# Fitting a minibinder to the helical surface of Baculoviral IAP repeat-containing protein 5.1-A

The surface this binder covers is mainly a long helical stretch of *Xenopus laevis* Baculoviral IAP repeat-containing protein 5.1-A, where nonpolar side chains lie among charged ones. The binder is an 89-residue helical miniprotein. All structures here are modeled, so every effect on binding is a prediction and not a measurement.

Target sequence: MYSAKNRFVQAVQRLQDFKNMYDYDARLATFADWPFTENCKCTPESMAKAGFVHCPTENEPDVACCFFCLKELEGWEPDDDPWTEHSKRSANCGFLSLTKCVNDLTMEGFLRLEGDRIKSFYRKFSTVVLQYVEEEMTAATKRLLEYFSNQHHCSIDLDH

Starting binder: MKVSEEQIDVILEILEQAKKKVKENKDPLIVLHAILQAEFFFGDDDYDKIYEELIDSVKEGDDIDLEELMDKVIELVKEEKKLVEEKKN

Modelled complex:
Amino acid sequence: MYSAKNRFVQAVQRLQDFKNMYDYDARLATFADWPFTENCKCTPESMAKAGFVHCPTENEPDVACCFFCLKELEGWEPDDDPWTEHSKRSANCGFLSLTKCVNDLTMEGFLRLEGDRIKSFYRKFSTVVLQYVEEEMTAATKRLLEYFSNQHHCSIDLDH
Amino acid sequence: MKVSEEQIDVILEILEQAKKKVKENKDPLIVLHAILQAEFFFGDDDYDKIYEELIDSVKEGDDIDLEELMDKVIELVKEEKKLVEEKKN
């Protein structure tokens, strides 16, 4: 049931949803069911400060993903410091390299930052992106067309 | 994976839809995504030049002709298509 189009649409939806995760409070809100709240370094607040969002699965309640570089970490222990663990595993993360709040950036600074986030997406999901283009080529070949106004291609109009 | 002529046509359709959205919404992030998408498929330094042009326009605060930048991206991708067509001869 998982076509390359469907996987690509889901990946791009995450890219768009994670744009909202530049906001600390938005990241913090994802940790409502996070297992570590007391007597630990990896509190929801510390996880959110380090750029993580909570991405649990049914079998893995402690999966966290950086909204920016998309690094996923699991197997958290109470003494783990989220910032340290993130930087060890993703030393080139542009979020960790920020020296001021995102809200204090110029438009130039934000475009460069967002560009780096988008580059991380293409690096992480390159296989999904290439498979999607291949499937769209096959589908377009089979269509009678066309219309028109052209059908919307899913990759850019994922705000539906 | 090689990018075939048919795959380039799909990429061009995606870029034309982005241009339509830029016409409606004047959002430089649409152009940013289009540039980086094209750079991902083709890896040409010319896409970096368009990227820096976008950044410079925003930094200077001038009216940004985002449609013109989209046209530059689309034209570079059309040039990629011509190169693929020439290899078939």

Each mutant is made from, and compared with, the parent, meaning the best design so far. Replacements are always in the binder.

## 1. What does Leu32Gly/Gln37Arg do?

In binder helix 2, Leu32 rests against target Leu111, Glu114, Gly115 and Ile118, while Gln37 hydrogen-bonds to target Tyr122. The pair is predicted to destabilize the complex. No reliable binding geometry emerges, though glycine plausibly costs both packing and helix stability.

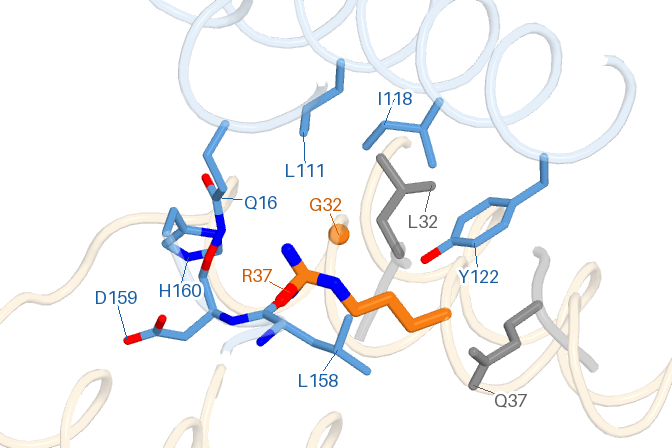
Leu32Gly/Gln37Arg with target Leu111, Ile118 and Tyr122, showing old side chains in gray, new ones in orange and target residues in blue. Here and below, any dashes link polar atoms that lie close in one sampled model; a bond that most other predictions lack is treated as absent in the text.

## 2. How does Leu36Asp/Phe41Ser fare?

Leu36, also in helix 2, covers target Gly115, Ile118 and Lys119, and Phe41 meets target Val133. This mutant is predicted to be deleterious. Its placement is uncertain, but small polar groups probably substitute poorly for nonpolar packing.

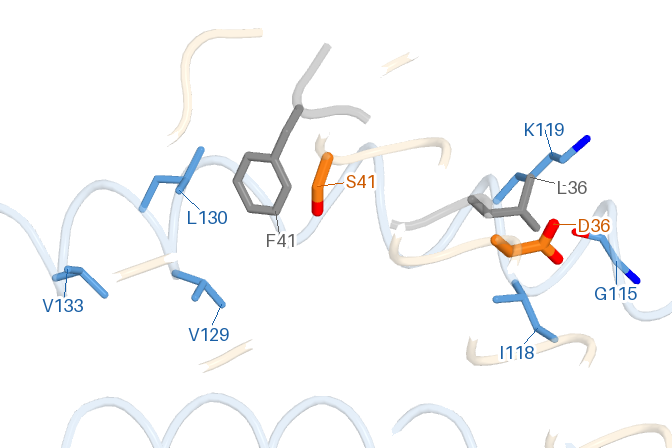
Leu36Asp/Phe41Ser with target Gly115, Ile118, Lys119 and Val133.

## 3. What follows from Val10Ile?

Val10, in helix 1, has no consistent target partner. The replacement is predicted to be neutral and is not kept. The binder shifts and Ile10 reaches target Glu136 and Met137, so new contacts need not bring a gain.

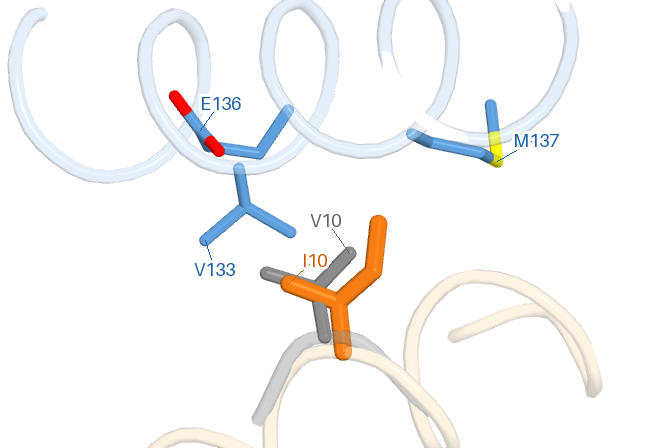
Val10Ile with target Val133, Glu136 and Met137.

## 4. What is the effect of Lys21Arg/Glu39Gln?

Neither Lys21 in helix 1 nor Glu39 in helix 2 steadily touches the target. The predicted effect is neutral, and the parent stays. The new side chains also lack partners, which may explain this, although the binder moves and its Phe40 leaves target Leu130.

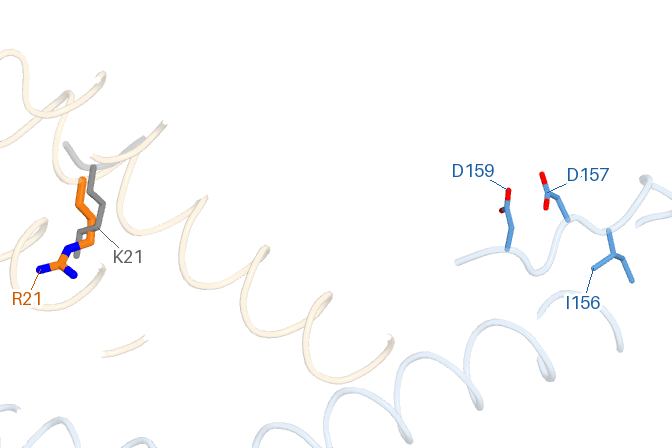
Lys21Arg with target Ile156, Asp157 and Asp159.

## 5. What happens with His33Leu/Phe40Arg?

Along helix 2, His33 touches target Ile118, and Phe40 spans target Tyr122, Ser126, Val129 and Leu130. Destabilization is predicted, with no dependable docking arrangement. A charge may suit Phe40's largely nonpolar site poorly, but neither replacement is tested alone.

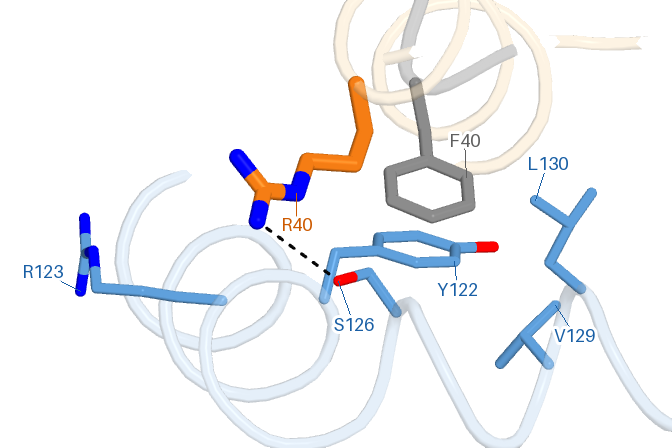
Phe40Arg with target Tyr122, Ser126, Val129 and Leu130.

## 6. How does Gln17Lys/Phe41Leu compare?

Gln17 in helix 1 lacks a steady contact, whereas Phe41 lies against target Val133. The mutant is predicted to be neutral and is set aside. In the shifted complex neither new residue holds a contact, suggesting that the ring at 41 is dispensable.

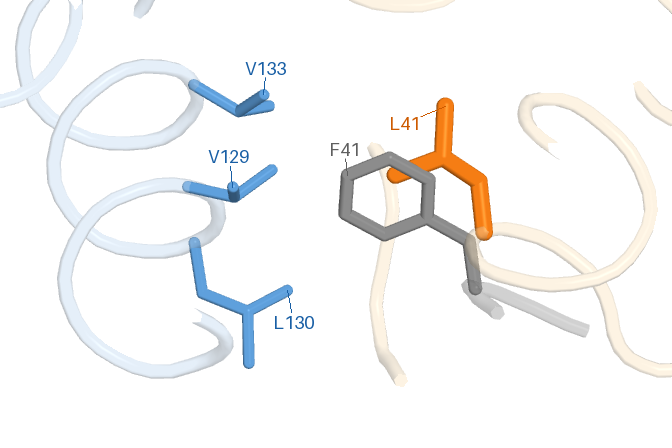
Phe41Leu with target Val129, Leu130 and Val133.

## 7. What does Glu6Asp/Gln37Met do?

Glu6 in helix 1 touches target Met137, and Gln37 has its hydrogen bond to target Tyr122. Together the replacements are predicted to stabilize the complex, and this mutant becomes the parent.

Asp6 keeps its partner, while Met37 now lies against the tyrosine. As the binder shifts, Gln7 gains target Glu134, but Phe40 and Phe41 lose some packing. Methionine may suit the aromatic ring, though its share of the gain is unknown.

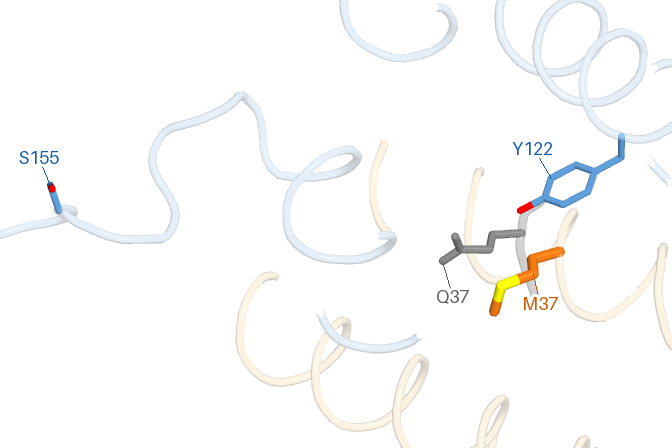
Gln37Met with target Tyr122 and Ser155.

## 8. How does Gln17Ile fare?

Binder Gln17 still has no regular partner. A neutral effect is predicted, leaving the parent in place. Ile17 meets target Leu145 as the binder repositions, a contact perhaps too peripheral to matter.

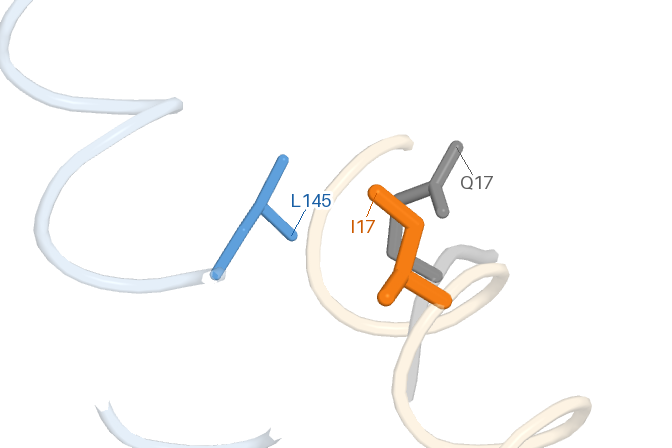
Gln17Ile with target Leu145.

## 9. What follows from Ala18Arg/Glu52Lys?

Ala18 in helix 1 makes no steady contact, while Glu52 in helix 3 forms a salt bridge with target Arg112. The pair is predicted to be strongly deleterious. The binder cannot be placed with confidence, but lysine would plausibly turn attraction into repulsion, and Arg18 may also contribute.

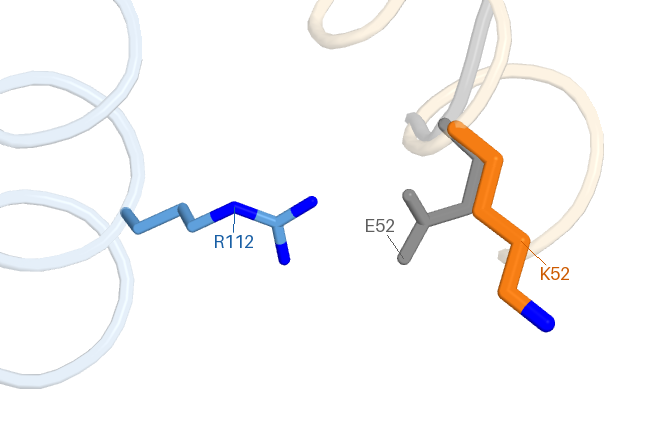
Glu52Lys with target Arg112.

## 10. What happens with Ile14Ala/Ile55Glu?

Ile14 in helix 1 lacks a consistent partner, and Ile55 in helix 3 nestles among target Glu108, Leu111 and Arg112. These replacements are predicted to destabilize the complex.

Ala14 touches target Leu145. Glu55 pairs with target Arg112 but approaches the negative Glu108, and binder Glu52 loses its bridge. Target Leu111 trades binder Leu29 and Val58 for Leu54. The new acid may simply take over an existing bridge while adding repulsion.

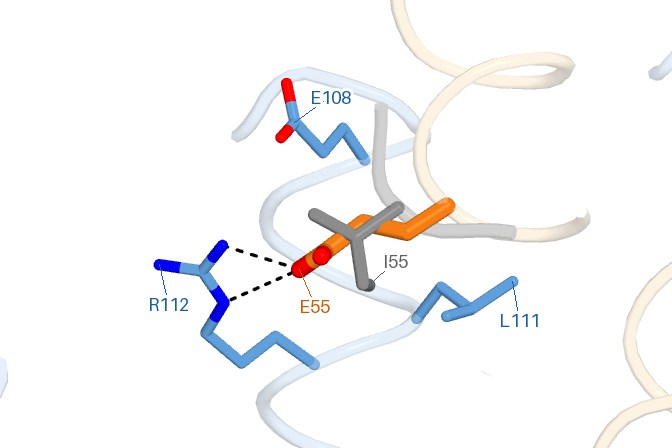
Ile55Glu with target Glu108, Leu111 and Arg112.

## 11. How does Ile14Met/Ile55Met compare?

Again Ile14 starts without a steady contact, and Ile55 against target Glu108, Leu111 and Arg112. A large stabilization is predicted, and both replacements are carried forward.

Met14 reaches target Tyr132, and Met55 keeps the same neighbors. Binder Pro28 gains target Leu111, Phe40 regains target Val129 and Leu130, and His33 releases target Tyr122. Flexible, unbranched methionine may let the helices settle more comfortably, through either position or both.

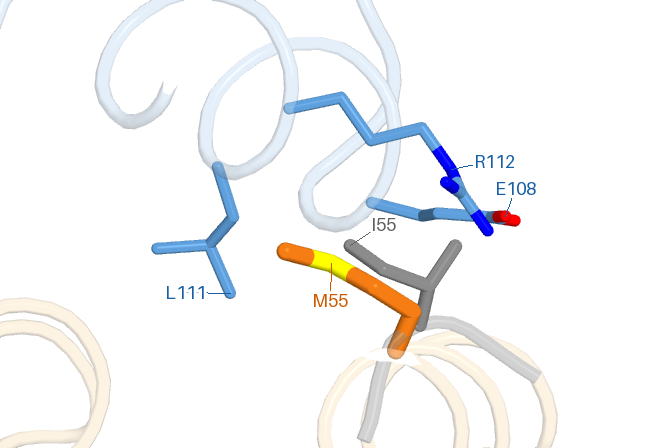
Ile55Met with target Glu108, Leu111 and Arg112.

## 12. What is the effect of Asp6Glu/Met55Ile?

Asp6, beside target Met137, and Met55, beside target Glu108, Leu111 and Arg112, revert to their starting identities. This is predicted to be highly deleterious.

Both positions keep their partners, so those contacts do not explain the loss. Elsewhere, binder Pro28 leaves target Leu111, while Leu29 gains target Phe110 and His33 regains target Tyr122. Met14 remains, hinting that shape at 55 matters, although position 6 also changes.

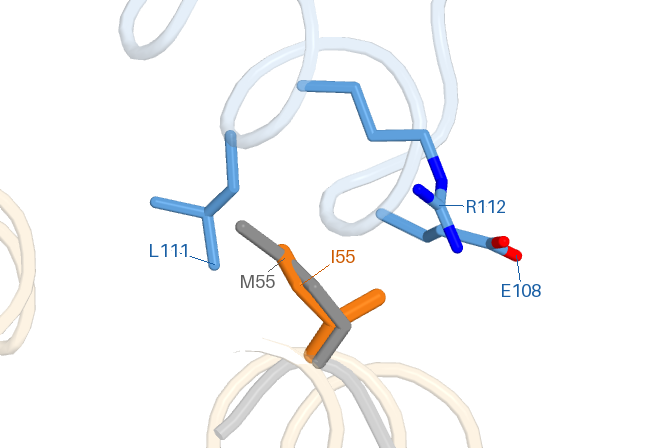
Met55Ile with target Glu108, Leu111 and Arg112.

## 13. What does Val10Ile/Glu52Lys do?

In this parent Val10 contacts target Val133, Glu136 and Met137, and Glu52 pairs with target Arg112. The mutant is predicted to destabilize the complex severely.

Lys52 finds no stable partner, and Ile10 only grazes target Thr141. The displaced binder loses contacts at Asp6, Leu32 and Phe41, though Met37 gains target Phe148. Since Val10Ile alone is predicted to be neutral in an earlier parent, charge reversal is the likelier cause.

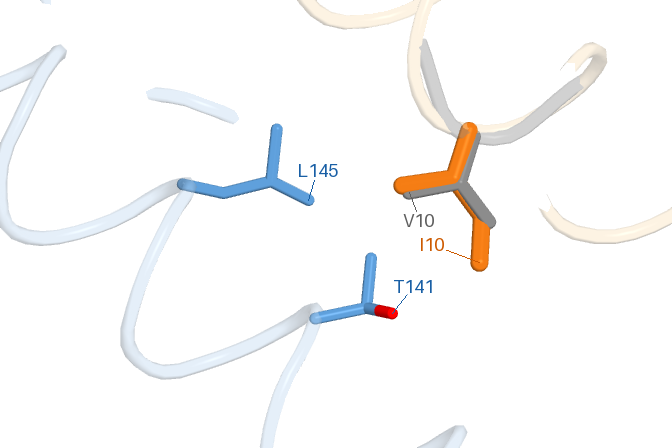
Val10Ile with target Thr141 and Leu145, the old binder superimposed on the new pose.

## 14. How does Leu29Arg/Leu36Tyr fare?

Leu29 in helix 2 touches target Leu111 and Glu114, and Leu36 covers target Gly115, Ile118 and Lys119. The combination is predicted to be deleterious.

Arg29 forms a salt bridge with target Glu114 but nears the target's positive Lys19 and Arg117. Tyr36 extends to target Tyr122, while binder Leu32 loses target Glu114. Repulsion or crowding may outweigh the added contacts.

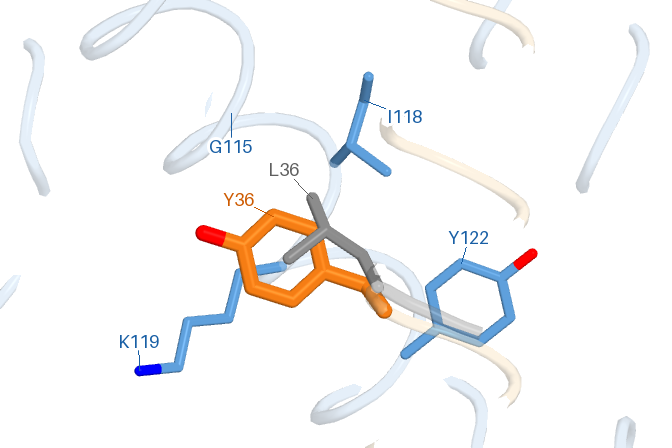
Leu36Tyr with target Gly115, Ile118, Lys119 and Tyr122.

## 15. What follows from Leu36Ser/Met55His?

Leu36 lies over the target's Gly115 patch, and Met55 against target Glu108, Leu111 and Arg112. Marked destabilization is predicted.

Ser36 retains only target Ile118, and His55 loses target Glu108. Packing also thins at binder Pro28, Leu29 and Phe40. New interactions, including a salt bridge from binder Glu39 to target Lys119, apparently cannot compensate.

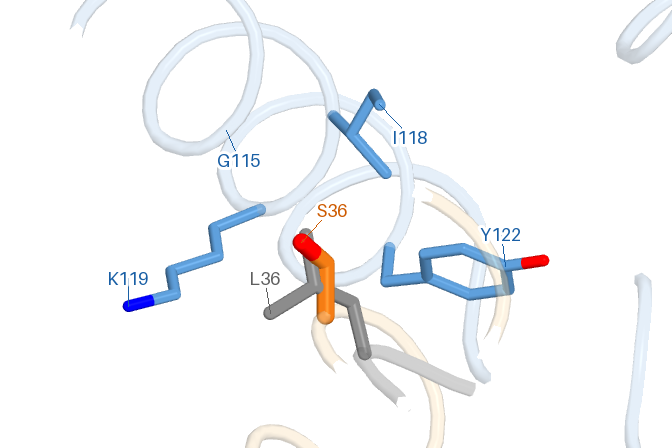
Leu36Ser with target Gly115, Ile118, Lys119 and Tyr122.

## 16. What happens with Gln7Glu?

Gln7 in helix 1 rests on target Val133. The replacement is predicted to be beneficial and is kept. Glu7 holds that contact and adds target Met137, despite approaching the target's negative Glu134. Packing may outweigh repulsion, but the contacts do not clearly explain why an acid helps.

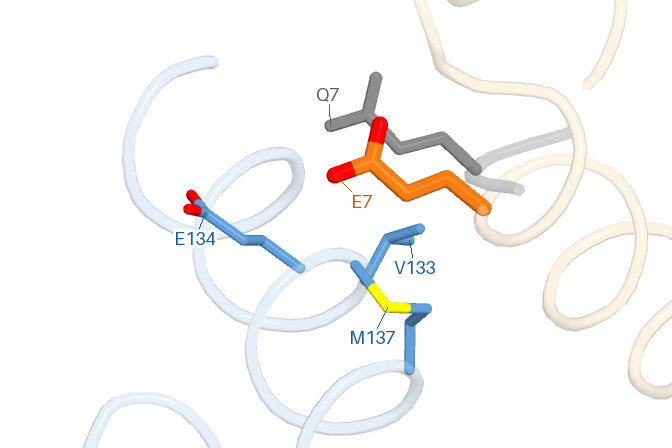
Gln7Glu with target Val133, Glu134 and Met137.

## What does this target want from a binder?

The best design carries Glu6Asp/Gln7Glu/Ile14Met/Gln37Met/Ile55Met. It is predicted to form a far more stable complex than the starting binder, with a confidently modeled interface.

Final binder: MKVSEDEIDVILEMLEQAKKKVKENKDPLIVLHAILMAEFFFGDDDYDKIYEELMDSVKEGDDIDLEELMDKVIELVKEEKKLVEEKKN

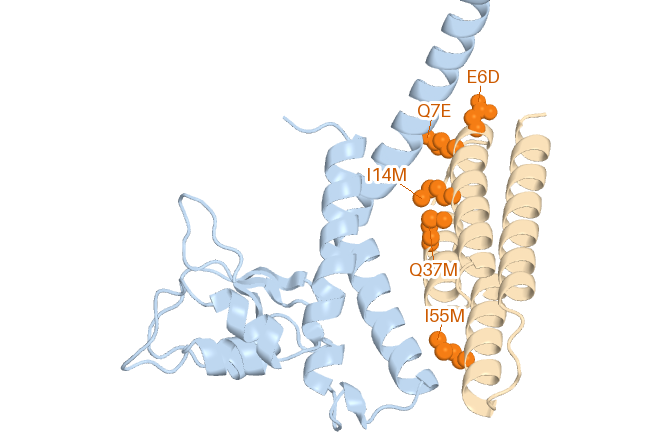
The final complex, with the target in pale blue, the binder in pale orange and side chains that differ from the start as orange spheres.

The predictions favor a nonpolar face on binder helix 2: leucines at 29, 32 and 36 along target Leu111 to Lys119, with Met37 and Phe40 around target Tyr122. On helix 3, they favor Glu52 opposite target Arg112 and a flexible Met55 beside target Leu111. On helix 1, they favor Asp6 and Glu7 near target Met137, and Met14 against target Tyr132. Of the retained replacements, only Gln7Glu is tested alone.

The predictions disfavor mutants that put lysine at 52, charge at 29, 40 or 55, glycine at 32, or a small polar or bulky aromatic residue at 36, though all this evidence comes from paired replacements. Overall, they favor preserving nonpolar packing and the bridge to target Arg112 over simply adding contacts.